The target is a glutaredoxin domain-containing protein from Rhabditida, an order of nematodes; the sequence shown may be just one domain of it.

Target sequence: MNGGYMGVARQNGGYGYSYRSYIERQSRRYPVMIYTLVQCVPCNRAKHLLATTYPDVPSHYLELVGVEDWQRQLQADLHQMTGQVTFPYIFVCGDFIGGASNLFEMHKSGQLRQVLNNCMPRQ

The site centres on the target's strand from His60 to Leu64, together with nearby loops and the helix carrying Tyr22 and Gln26. The binder is a 124-residue nanobody, numbered sequentially rather than by an antibody scheme.

Starting nanobody: QVKLEESGGGLVQAGGSLRLSCAASERTDSIEYMAWFRQAPGAEREFVAVIRWNGGKTYYADSVKGRFTISRDNAKVTVYLQMNNLKREDTAVYFCAVILSSSEGGIIILQTYWGQGTQVTVSS

Computed backbone of the complex, before any changes:
């Protein structure tokens, strides 16, 4: 993947900063949280599936252009936390599920709808 | 919704120059980056250049370094792409992109919005 990471790299944590707490907080805040690159084919496929088949589910994205040093640090932290080296990084109900192919497999099996139904807010 | 208006495309001979412009309106307080991407027929849309709105730092795809320059006018909320020494392989539809930030419950979100595209055709 020729992208990188964008965002908060030069803040207080630029000299050893970890995005682990940010990632954990973001992934638990929303039923679906996805770290993506701008114009990434598997990322676009995942977004399309969610938009067309799960419009009832709030999904949130951090879309990176992939050119800045802080982007490398964010992806390095994602890699360390998940074991995955490529975008997209997809979290469902706070749990890392993998990339686009993993999301599609959960969708095809019916598991994605079941998991989301269990973690959607009760109103 | 942010609006993007692109201009400056056209037909040019190889070795020539063009300057693209893209003006943003609405939600302009939220701009983090403005960028250019391009898509040749039958190909995936690819990154060309990006400028970080605050501070103006620029980045380029290897294929255009030294030939293309991205710049901005903060007052007009406009990004430019100066394309010099154009080659036939630069022929594509060029898309302006804006990456906006938003805060929802204290969480930062980055999302990309696209212009309609402007055609650049480089003839021999």
């Amino acid at each position: 993947m020729n992208g990188g990471y964008m965002g908060v790299a030069r803040q207080n944590g630029g000299y050893g900063y970890s995005y682990r707490s940010y990632i954990e907080r973001q992934s638990r805040r929303y039923p679906v949280m996805i770290y993506t690159l701008v114009q990434c084919v598997p990322c676009n496929r995942a977004k399309h599936l969610l938009a067309t088949t799960y419009p009832d589910v709030p999904s949130h994205y951090l879309e990176l252009v992939g050119v800045e040093d802080w982007q490398r640090q964010l992806q390095a932290d994602l890699h360390q936390m998940t074991g995955q080296v490529t975008f997209p990084y997809i979290f469902v109900c706070g749990d890392f599920i993998g990339g686009a192919s993993n999301l599609f497999e959960m969708h095809k099996s019916g598991q994605l709808r079941q998991v989301l139904n269990n973690c959607m807010p009760r109103q | 919704q942010v609006k993007l208006e692109e201009s400056g495309g056209g037909l040019v001979q190889a070795g020539g120059s063009l300057r693209l412009s893209c003006a943003a309106s609405e939600r302009t307080d939220s701009i983090e980056y403005m960028a250019w991407f391009r898509q040749a027929p039958g190909a995936e849309r690819e990154f060309v250049a990006v400028i970080r709105w605050n501070g103006g730092k620029t980045y380029y795809a290897d294929s255009v370094k030294g030939r293309f320059t991205i710049s901005r006018d903060n007052a007009k909320v406009t990004v430019y792409l100066q394309m010099n020494n154009l080659k036939r392989e630069d022929t594509a539809v060029y898309f302006c992109a804006v990456i906006l930030s938003s805060s929802e419950g204290g969480i930062i979100i980055l999302q990309t919005y696209w212009g309609q595209g402007t055609q650049v055709t480089v003839s021999s």

All structures and binding effects here, however believable, are computed rather than measured. Each variant carries swaps in the nanobody and is compared with the parent, the best design up to that point.

## Variant 1

What comes of changing arginine 52 to tyrosine in CDR2 and glutamate 104 to tyrosine in CDR3?

Prediction: The modelled interface deteriorates sharply. In the parent, Arg52 forms a salt bridge with target Glu68, and Glu104 hydrogen-bonds to target Tyr30 and His60. The variant has no reliable placement, and either swap could be responsible.

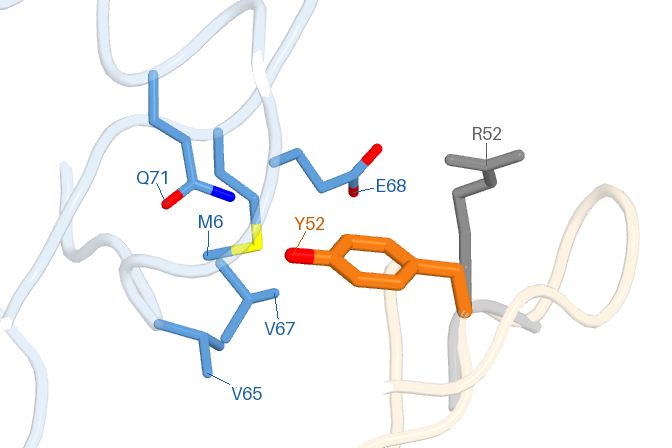
Arginine 52 (gray) to tyrosine (orange), overlaid on the parent's pose, with target residues including Val67 and Glu68 in blue. Only one of the repeated predictions is pictured each time, with dashes for its possible hydrogen bonds; the text follows the consensus of the predictions, so the two can differ.

## Variant 2

How does glutamate 104 to proline fare alone?

Prediction: This is a much better predicted binder and becomes the parent. Pro104 keeps the backbone hydrogen bond to target Tyr30 but gives up the bond to His60, while the binder's Ile99 shifts from target Val65 to Val38. Proline's rigid ring may hold CDR3 in a favorable shape.

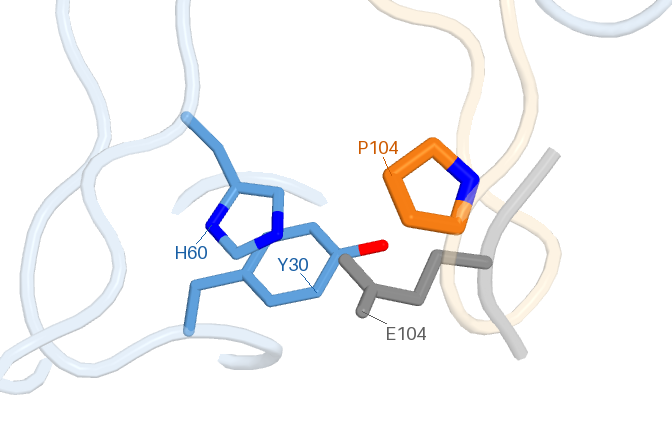
Glutamate 104 to proline, beside target Tyr30 and His60.

## Variant 3

What about proline 104 to tyrosine with glycine 105 to isoleucine?

Prediction: The result is a far poorer predicted binder. Tyr104 rests against target His60 but loses the backbone bond to Tyr30. Ile105 retains glycine's backbone bond to target Arg29, while the binder's Ile108 loses its own to Gln26. Together the swaps may reshape the loop.

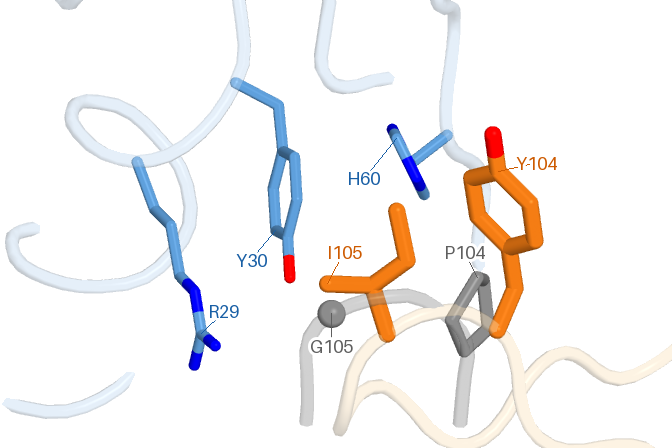
Proline 104 to tyrosine and glycine 105 to isoleucine, with target Arg29, Tyr30 and His60.

## Variant 4

What follows from arginine 52 to glutamine plus proline 104 to threonine?

Prediction: The modelled interface deteriorates greatly, and no dependable pose emerges. Glutamine removes a positive charge near target Arg10, but also the salt bridge to Glu68. Threonine lacks proline's backbone constraint. The two effects cannot be separated.

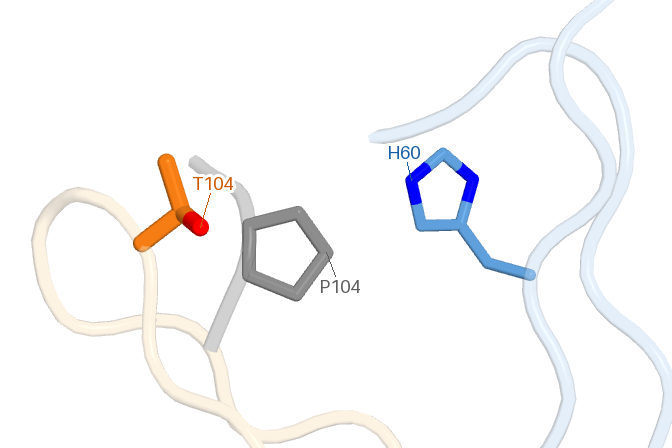
Proline 104 to threonine, overlaid on the parent's pose near target His60.

## Variant 5

What does isoleucine 108 to tryptophan do in CDR3?

Prediction: The modelled interface holds about level, so the parent stays. Trp108 extends isoleucine's contact with target Met6 to Leu62 and Trp70, and adds a backbone bond to Tyr22. The binder's Ile99 leaves target Val38. The ring fits, but brings no clear net gain.

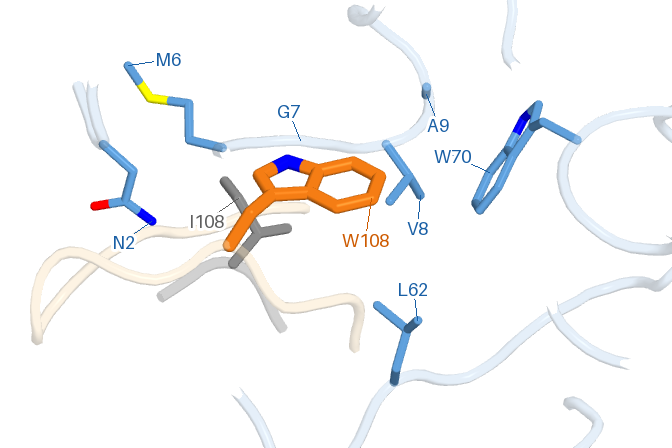
Isoleucine 108 to tryptophan, among target residues including Met6, Leu62 and Trp70.

## Variant 6

How does the design respond to threonine 112 to valine in CDR3?

Prediction: It becomes a much poorer predicted binder, with an uncertain pose. Thr112 touches target Val38 and hydrogen-bonds to Glu63 through both backbone and side chain. Valine is similar in shape but lacks the hydroxyl, which may matter in this parent.

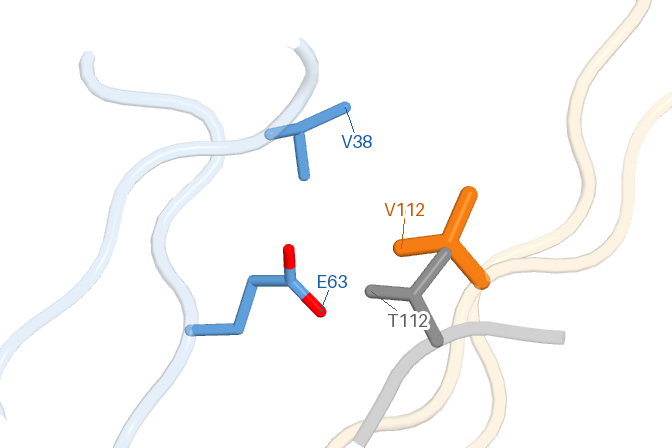
Threonine 112 to valine, near target Val38 and Glu63.

## Variant 7

What happens with glycine 105 to proline and isoleucine 107 to valine?

Prediction: The modelled interface deteriorates. Pro105 loses the backbone bond to target Arg29. Val107 still lies against target Gln26, Arg29 and Tyr30, but the backbone bonds from binder positions 104 and 107 to Tyr30 disappear.

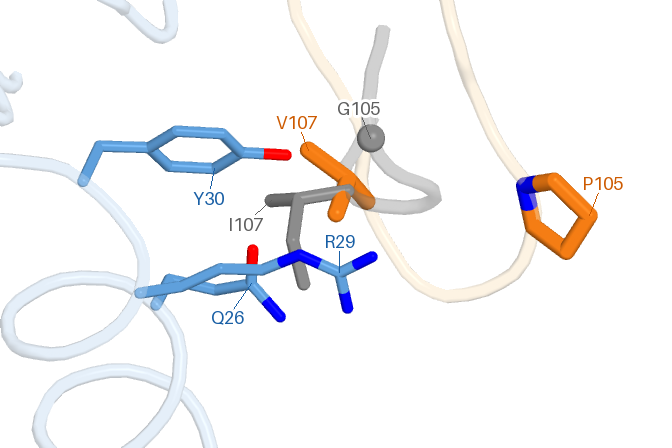
Glycine 105 to proline and isoleucine 107 to valine, with target Gln26, Arg29 and Tyr30.

## Variant 8

And proline 104 to asparagine with isoleucine 109 to leucine?

Prediction: The pair gives a poorer predicted binder. Asn104 only grazes target Arg29 and Tyr30, without proline's backbone bond. Leu109 stays on target His60 and trades Tyr61 for Met33. The binder's Ile108 also loses its bond to target Gln26, suggesting a looser loop.

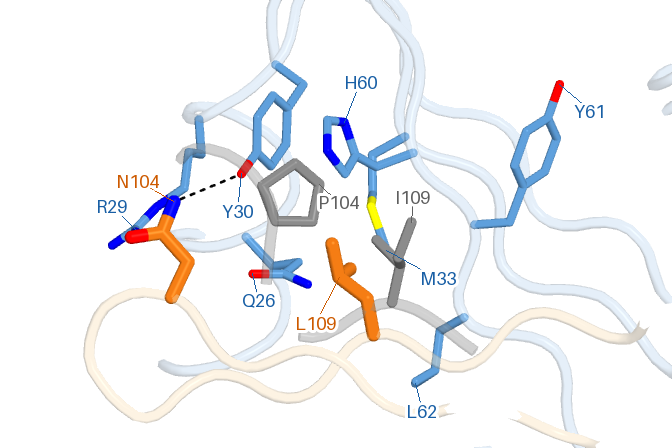
Proline 104 to asparagine and isoleucine 109 to leucine, with target residues including Tyr30, Met33 and His60.

## Variant 9

What is the effect of isoleucine 31 to leucine in CDR1 with glycine 105 to leucine?

Prediction: The modelled interface deteriorates severely, leaving no trustworthy pose. In the parent, Ile31 has no stable contact with the target, whereas Gly105 bonds to target Arg29 through its backbone. That casts suspicion on position 105 without proving it responsible.

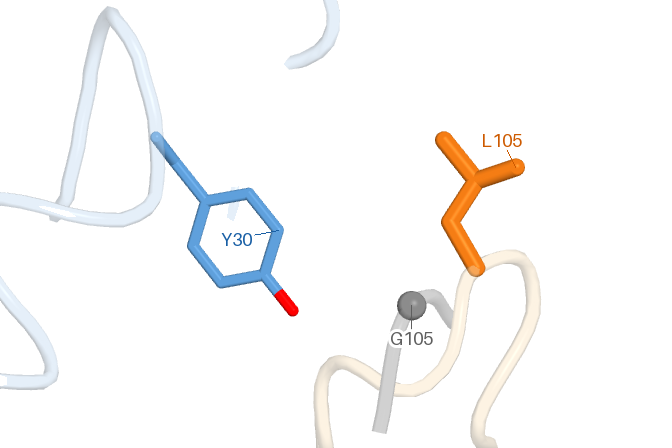
Glycine 105 to leucine, overlaid on the parent's pose near target Tyr30.

## Variant 10

What does glycine 105 to proline do by itself?

Prediction: It makes a poorer predicted binder. The backbone bond to target Arg29 goes, as does the one from the binder's Pro104 to target Tyr30. This swap alone could account for variant 7's decline. Glycine probably permits a turn that other residues make less easily.

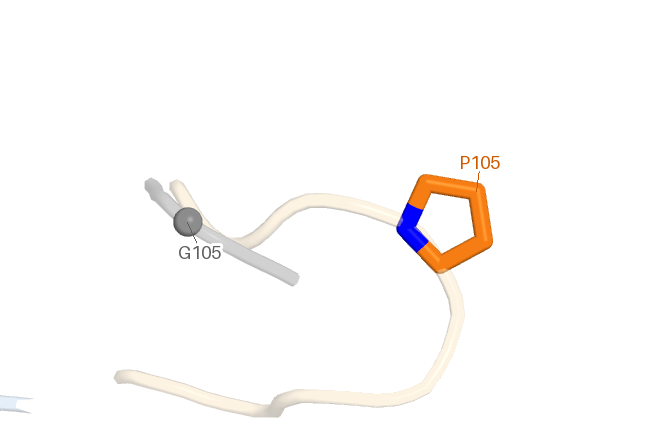
Glycine 105 to proline, with the old binder overlaid on the new pose and no target residue near enough to draw.

## Variant 11

How do glutamate 32 to leucine in CDR1 and isoleucine 107 to valine fare together?

Prediction: The modelled interface deteriorates markedly. Leu32 touches target Tyr5 as glutamate did. Val107 keeps its neighbors but loses the backbone bond to target Tyr30, and the binder's Ile99 moves from target Val38 to Val65. These modest changes do not explain so large a drop.

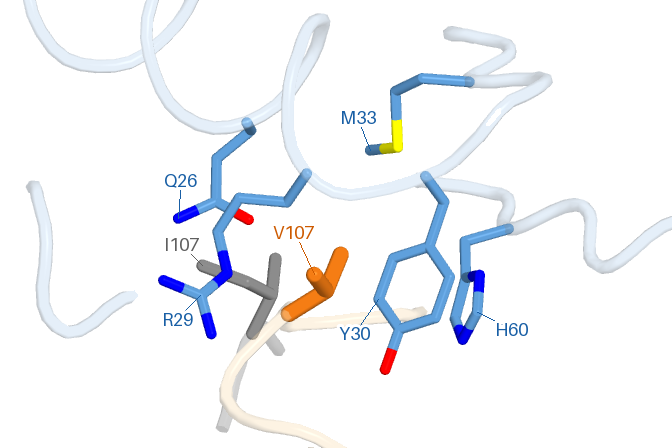
Isoleucine 107 to valine, with target residues including Gln26, Arg29 and Tyr30.

## Variant 12

What results from isoleucine 108 to leucine together with threonine 112 to valine?

Prediction: The modelled interface improves, and this variant becomes the parent. Leu108 reaches beyond target Met6 to Arg10 and Leu62, though its backbone bond to Gln26 goes. The binder's Leu110 gains contact with target Trp70. Val112 keeps target Val38 and the backbone bond to Glu63, losing the hydroxyl's bond.

The same valine fared badly in variant 6, so its effect depends on position 108. Extra nonpolar packing may compensate for the missing hydroxyl.

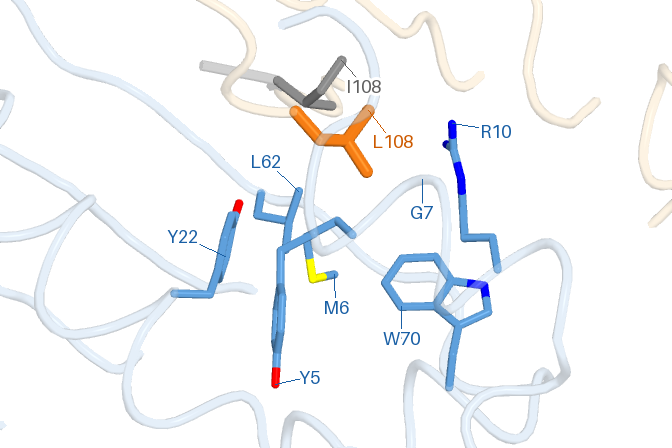
Isoleucine 108 to leucine, with target residues including Met6, Arg10 and Leu62.

## Variant 13

What does proline 104 to phenylalanine do in this parent?

Prediction: A far poorer predicted binder results, with no secure placement. Pro104 only brushes target Tyr30 and His60 here, so its value probably lies in shaping the loop more than in direct contact.

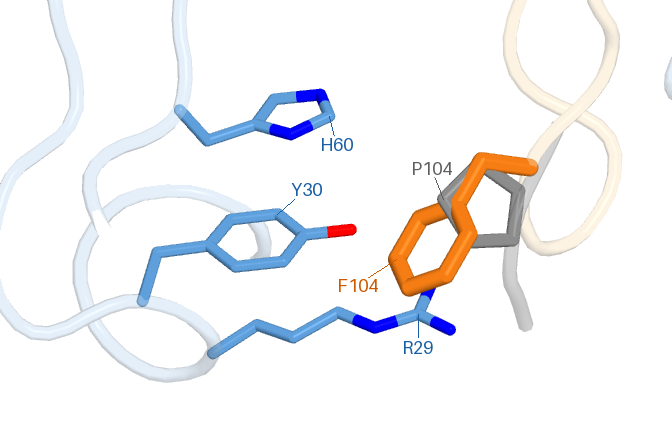
Proline 104 to phenylalanine, near target Arg29, Tyr30 and His60.

## Variant 14

What about glutamate 32 to tyrosine with leucine 108 to tryptophan?

Prediction: This is a better predicted binder and takes over as parent. Position 32 exchanges a salt bridge with target Arg10 for packing against Met1 and Trp70, plus a hydrogen bond to Trp70. Trp108 leaves target Arg10 and Leu62, contacts Tyr5, Met6 and Trp70, and makes backbone bonds to Tyr22 and Gln26. The binder's Arg52 loses its salt bridge to target Glu68.

Both rings seem suited to this largely nonpolar patch. Tryptophan alone was neutral in an earlier parent, and neither swap can claim the gain individually.

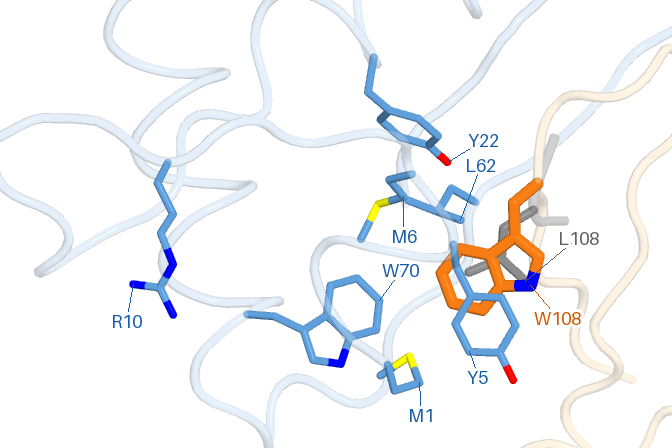
Leucine 108 to tryptophan, with target residues including Tyr5, Met6, Tyr22 and Trp70.

## Variant 15

What follows from proline 104 to lysine and valine 112 to phenylalanine?

Prediction: The modelled interface deteriorates steeply, and the pose is unresolved. In the parent, Pro104 bonds to target Tyr30 and rests on His60, while Val112 sits against target Val38 and Glu63. Lysine may loosen the loop, or phenylalanine may crowd the strand.

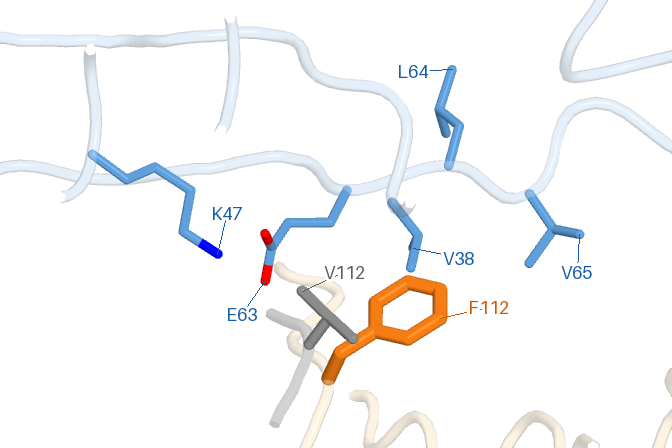
Valine 112 to phenylalanine, with target residues including Val38 and Glu63.

## Variant 16

How do tyrosine 32 to leucine and tyrosine 33 to tryptophan fare in CDR1?

Prediction: They yield a much poorer predicted binder that cannot be placed reliably. Tyr32 hydrogen-bonds to target Trp70, and Tyr33 to target Glu68 and Gln71 while touching Val65. Both swaps remove a hydroxyl, a possible cause.

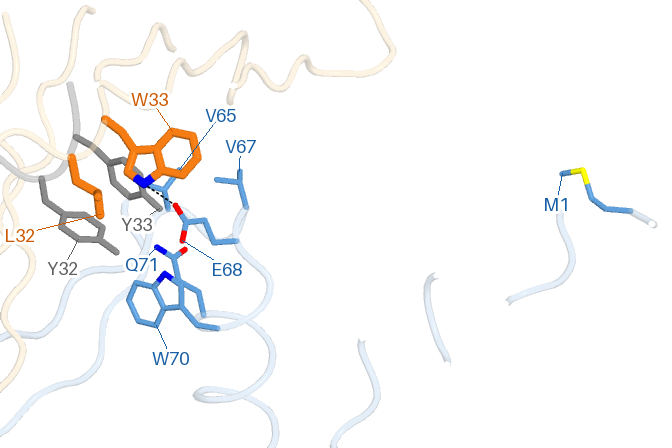
Tyrosine 32 to leucine and tyrosine 33 to tryptophan, with target residues including Glu68, Trp70 and Gln71.

## Variant 17

What happens with tyrosine 32 to tryptophan and leucine 110 to glutamine in CDR3?

Prediction: The modelled interface deteriorates heavily, with no convincing pose. The parent's Leu110 pairs backbones with target Tyr61 and Glu63 and nestles against Leu62 and Trp70. Polar glutamine may suit that spot badly, or Trp32 may not reproduce tyrosine's fit against target Met1 and Trp70.

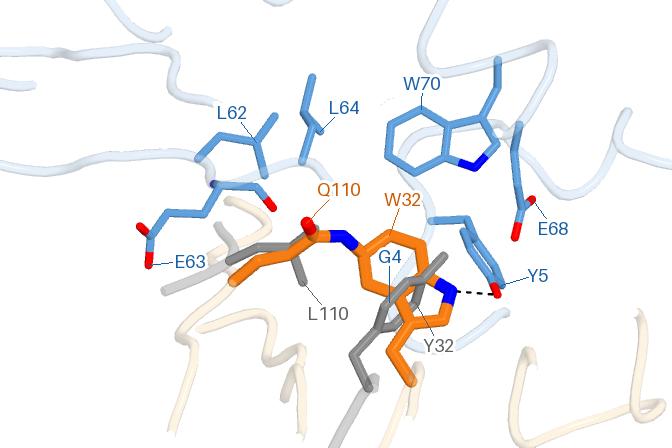
Tyrosine 32 to tryptophan and leucine 110 to glutamine, with target residues including Leu62, Glu63 and Trp70.

## Variant 18

What does valine 50 to tyrosine do in CDR2?

Prediction: The variant is a far poorer predicted binder, without a settled pose. Val50 sits against target Val65 and Val67, where tyrosine is probably too bulky.

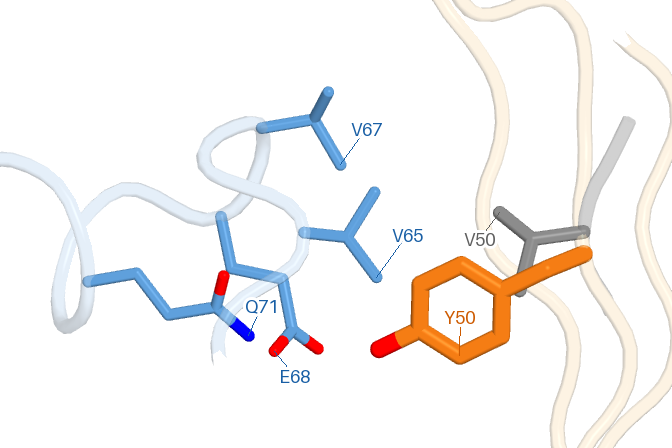
Valine 50 to tyrosine, with target Val65, Val67, Glu68 and Gln71.

## The resulting design

Variant 14 is the best overall, a much better predicted binder than the start, with a confidently modelled interface. It carries glutamate 32 to tyrosine, glutamate 104 to proline, isoleucine 108 to tryptophan and threonine 112 to valine.

Final nanobody: QVKLEESGGGLVQAGGSLRLSCAASERTDSIYYMAWFRQAPGAEREFVAVIRWNGGKTYYADSVKGRFTISRDNAKVTVYLQMNNLKREDTAVYFCAVILSSSPGGIWILQVYWGQGTQVTVSS

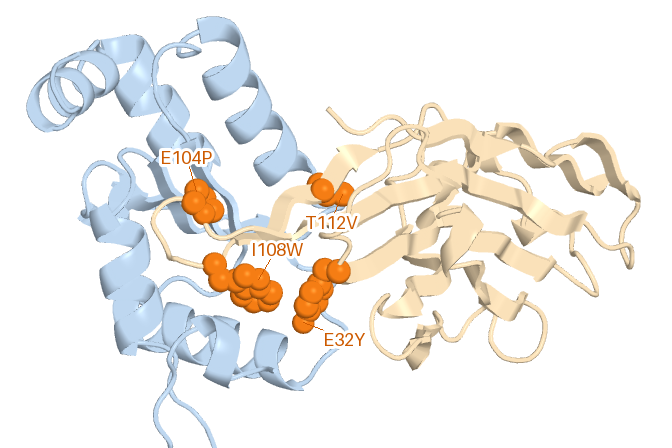
The whole final complex, with the target pale blue, the binder pale orange and the side chains that differ from the start as orange spheres.

## What does this target want?

The predictions favor a CDR3 whose backbone bonds to the target strand through positions 110 and 112, and to target Tyr22, Gln26 and Tyr30 through 104, 107 and 108. Proline at 104 followed by glycine appears to set this up best.

They also favor Tyr32, Trp108 and nonpolar Leu110 around target Trp70, with Tyr33 hydrogen-bonding to target Glu68 and Gln71. Compact Val50, alongside Phe47 and Tyr59, covers the target's Val65 and Val67 patch. Phe37, Val112 and Trp114 meet target Val38, and the isoleucines at 107 and 109 lie on the target's helix and His60 respectively.

The predictions argue against bulk at binder position 50, replacing Pro104 or Gly105, and introducing Val112 while 108 is still isoleucine. Glutamine at 110, phenylalanine at 112 and replacements for the CDR1 tyrosines also look risky, though each was tried only as part of a pair.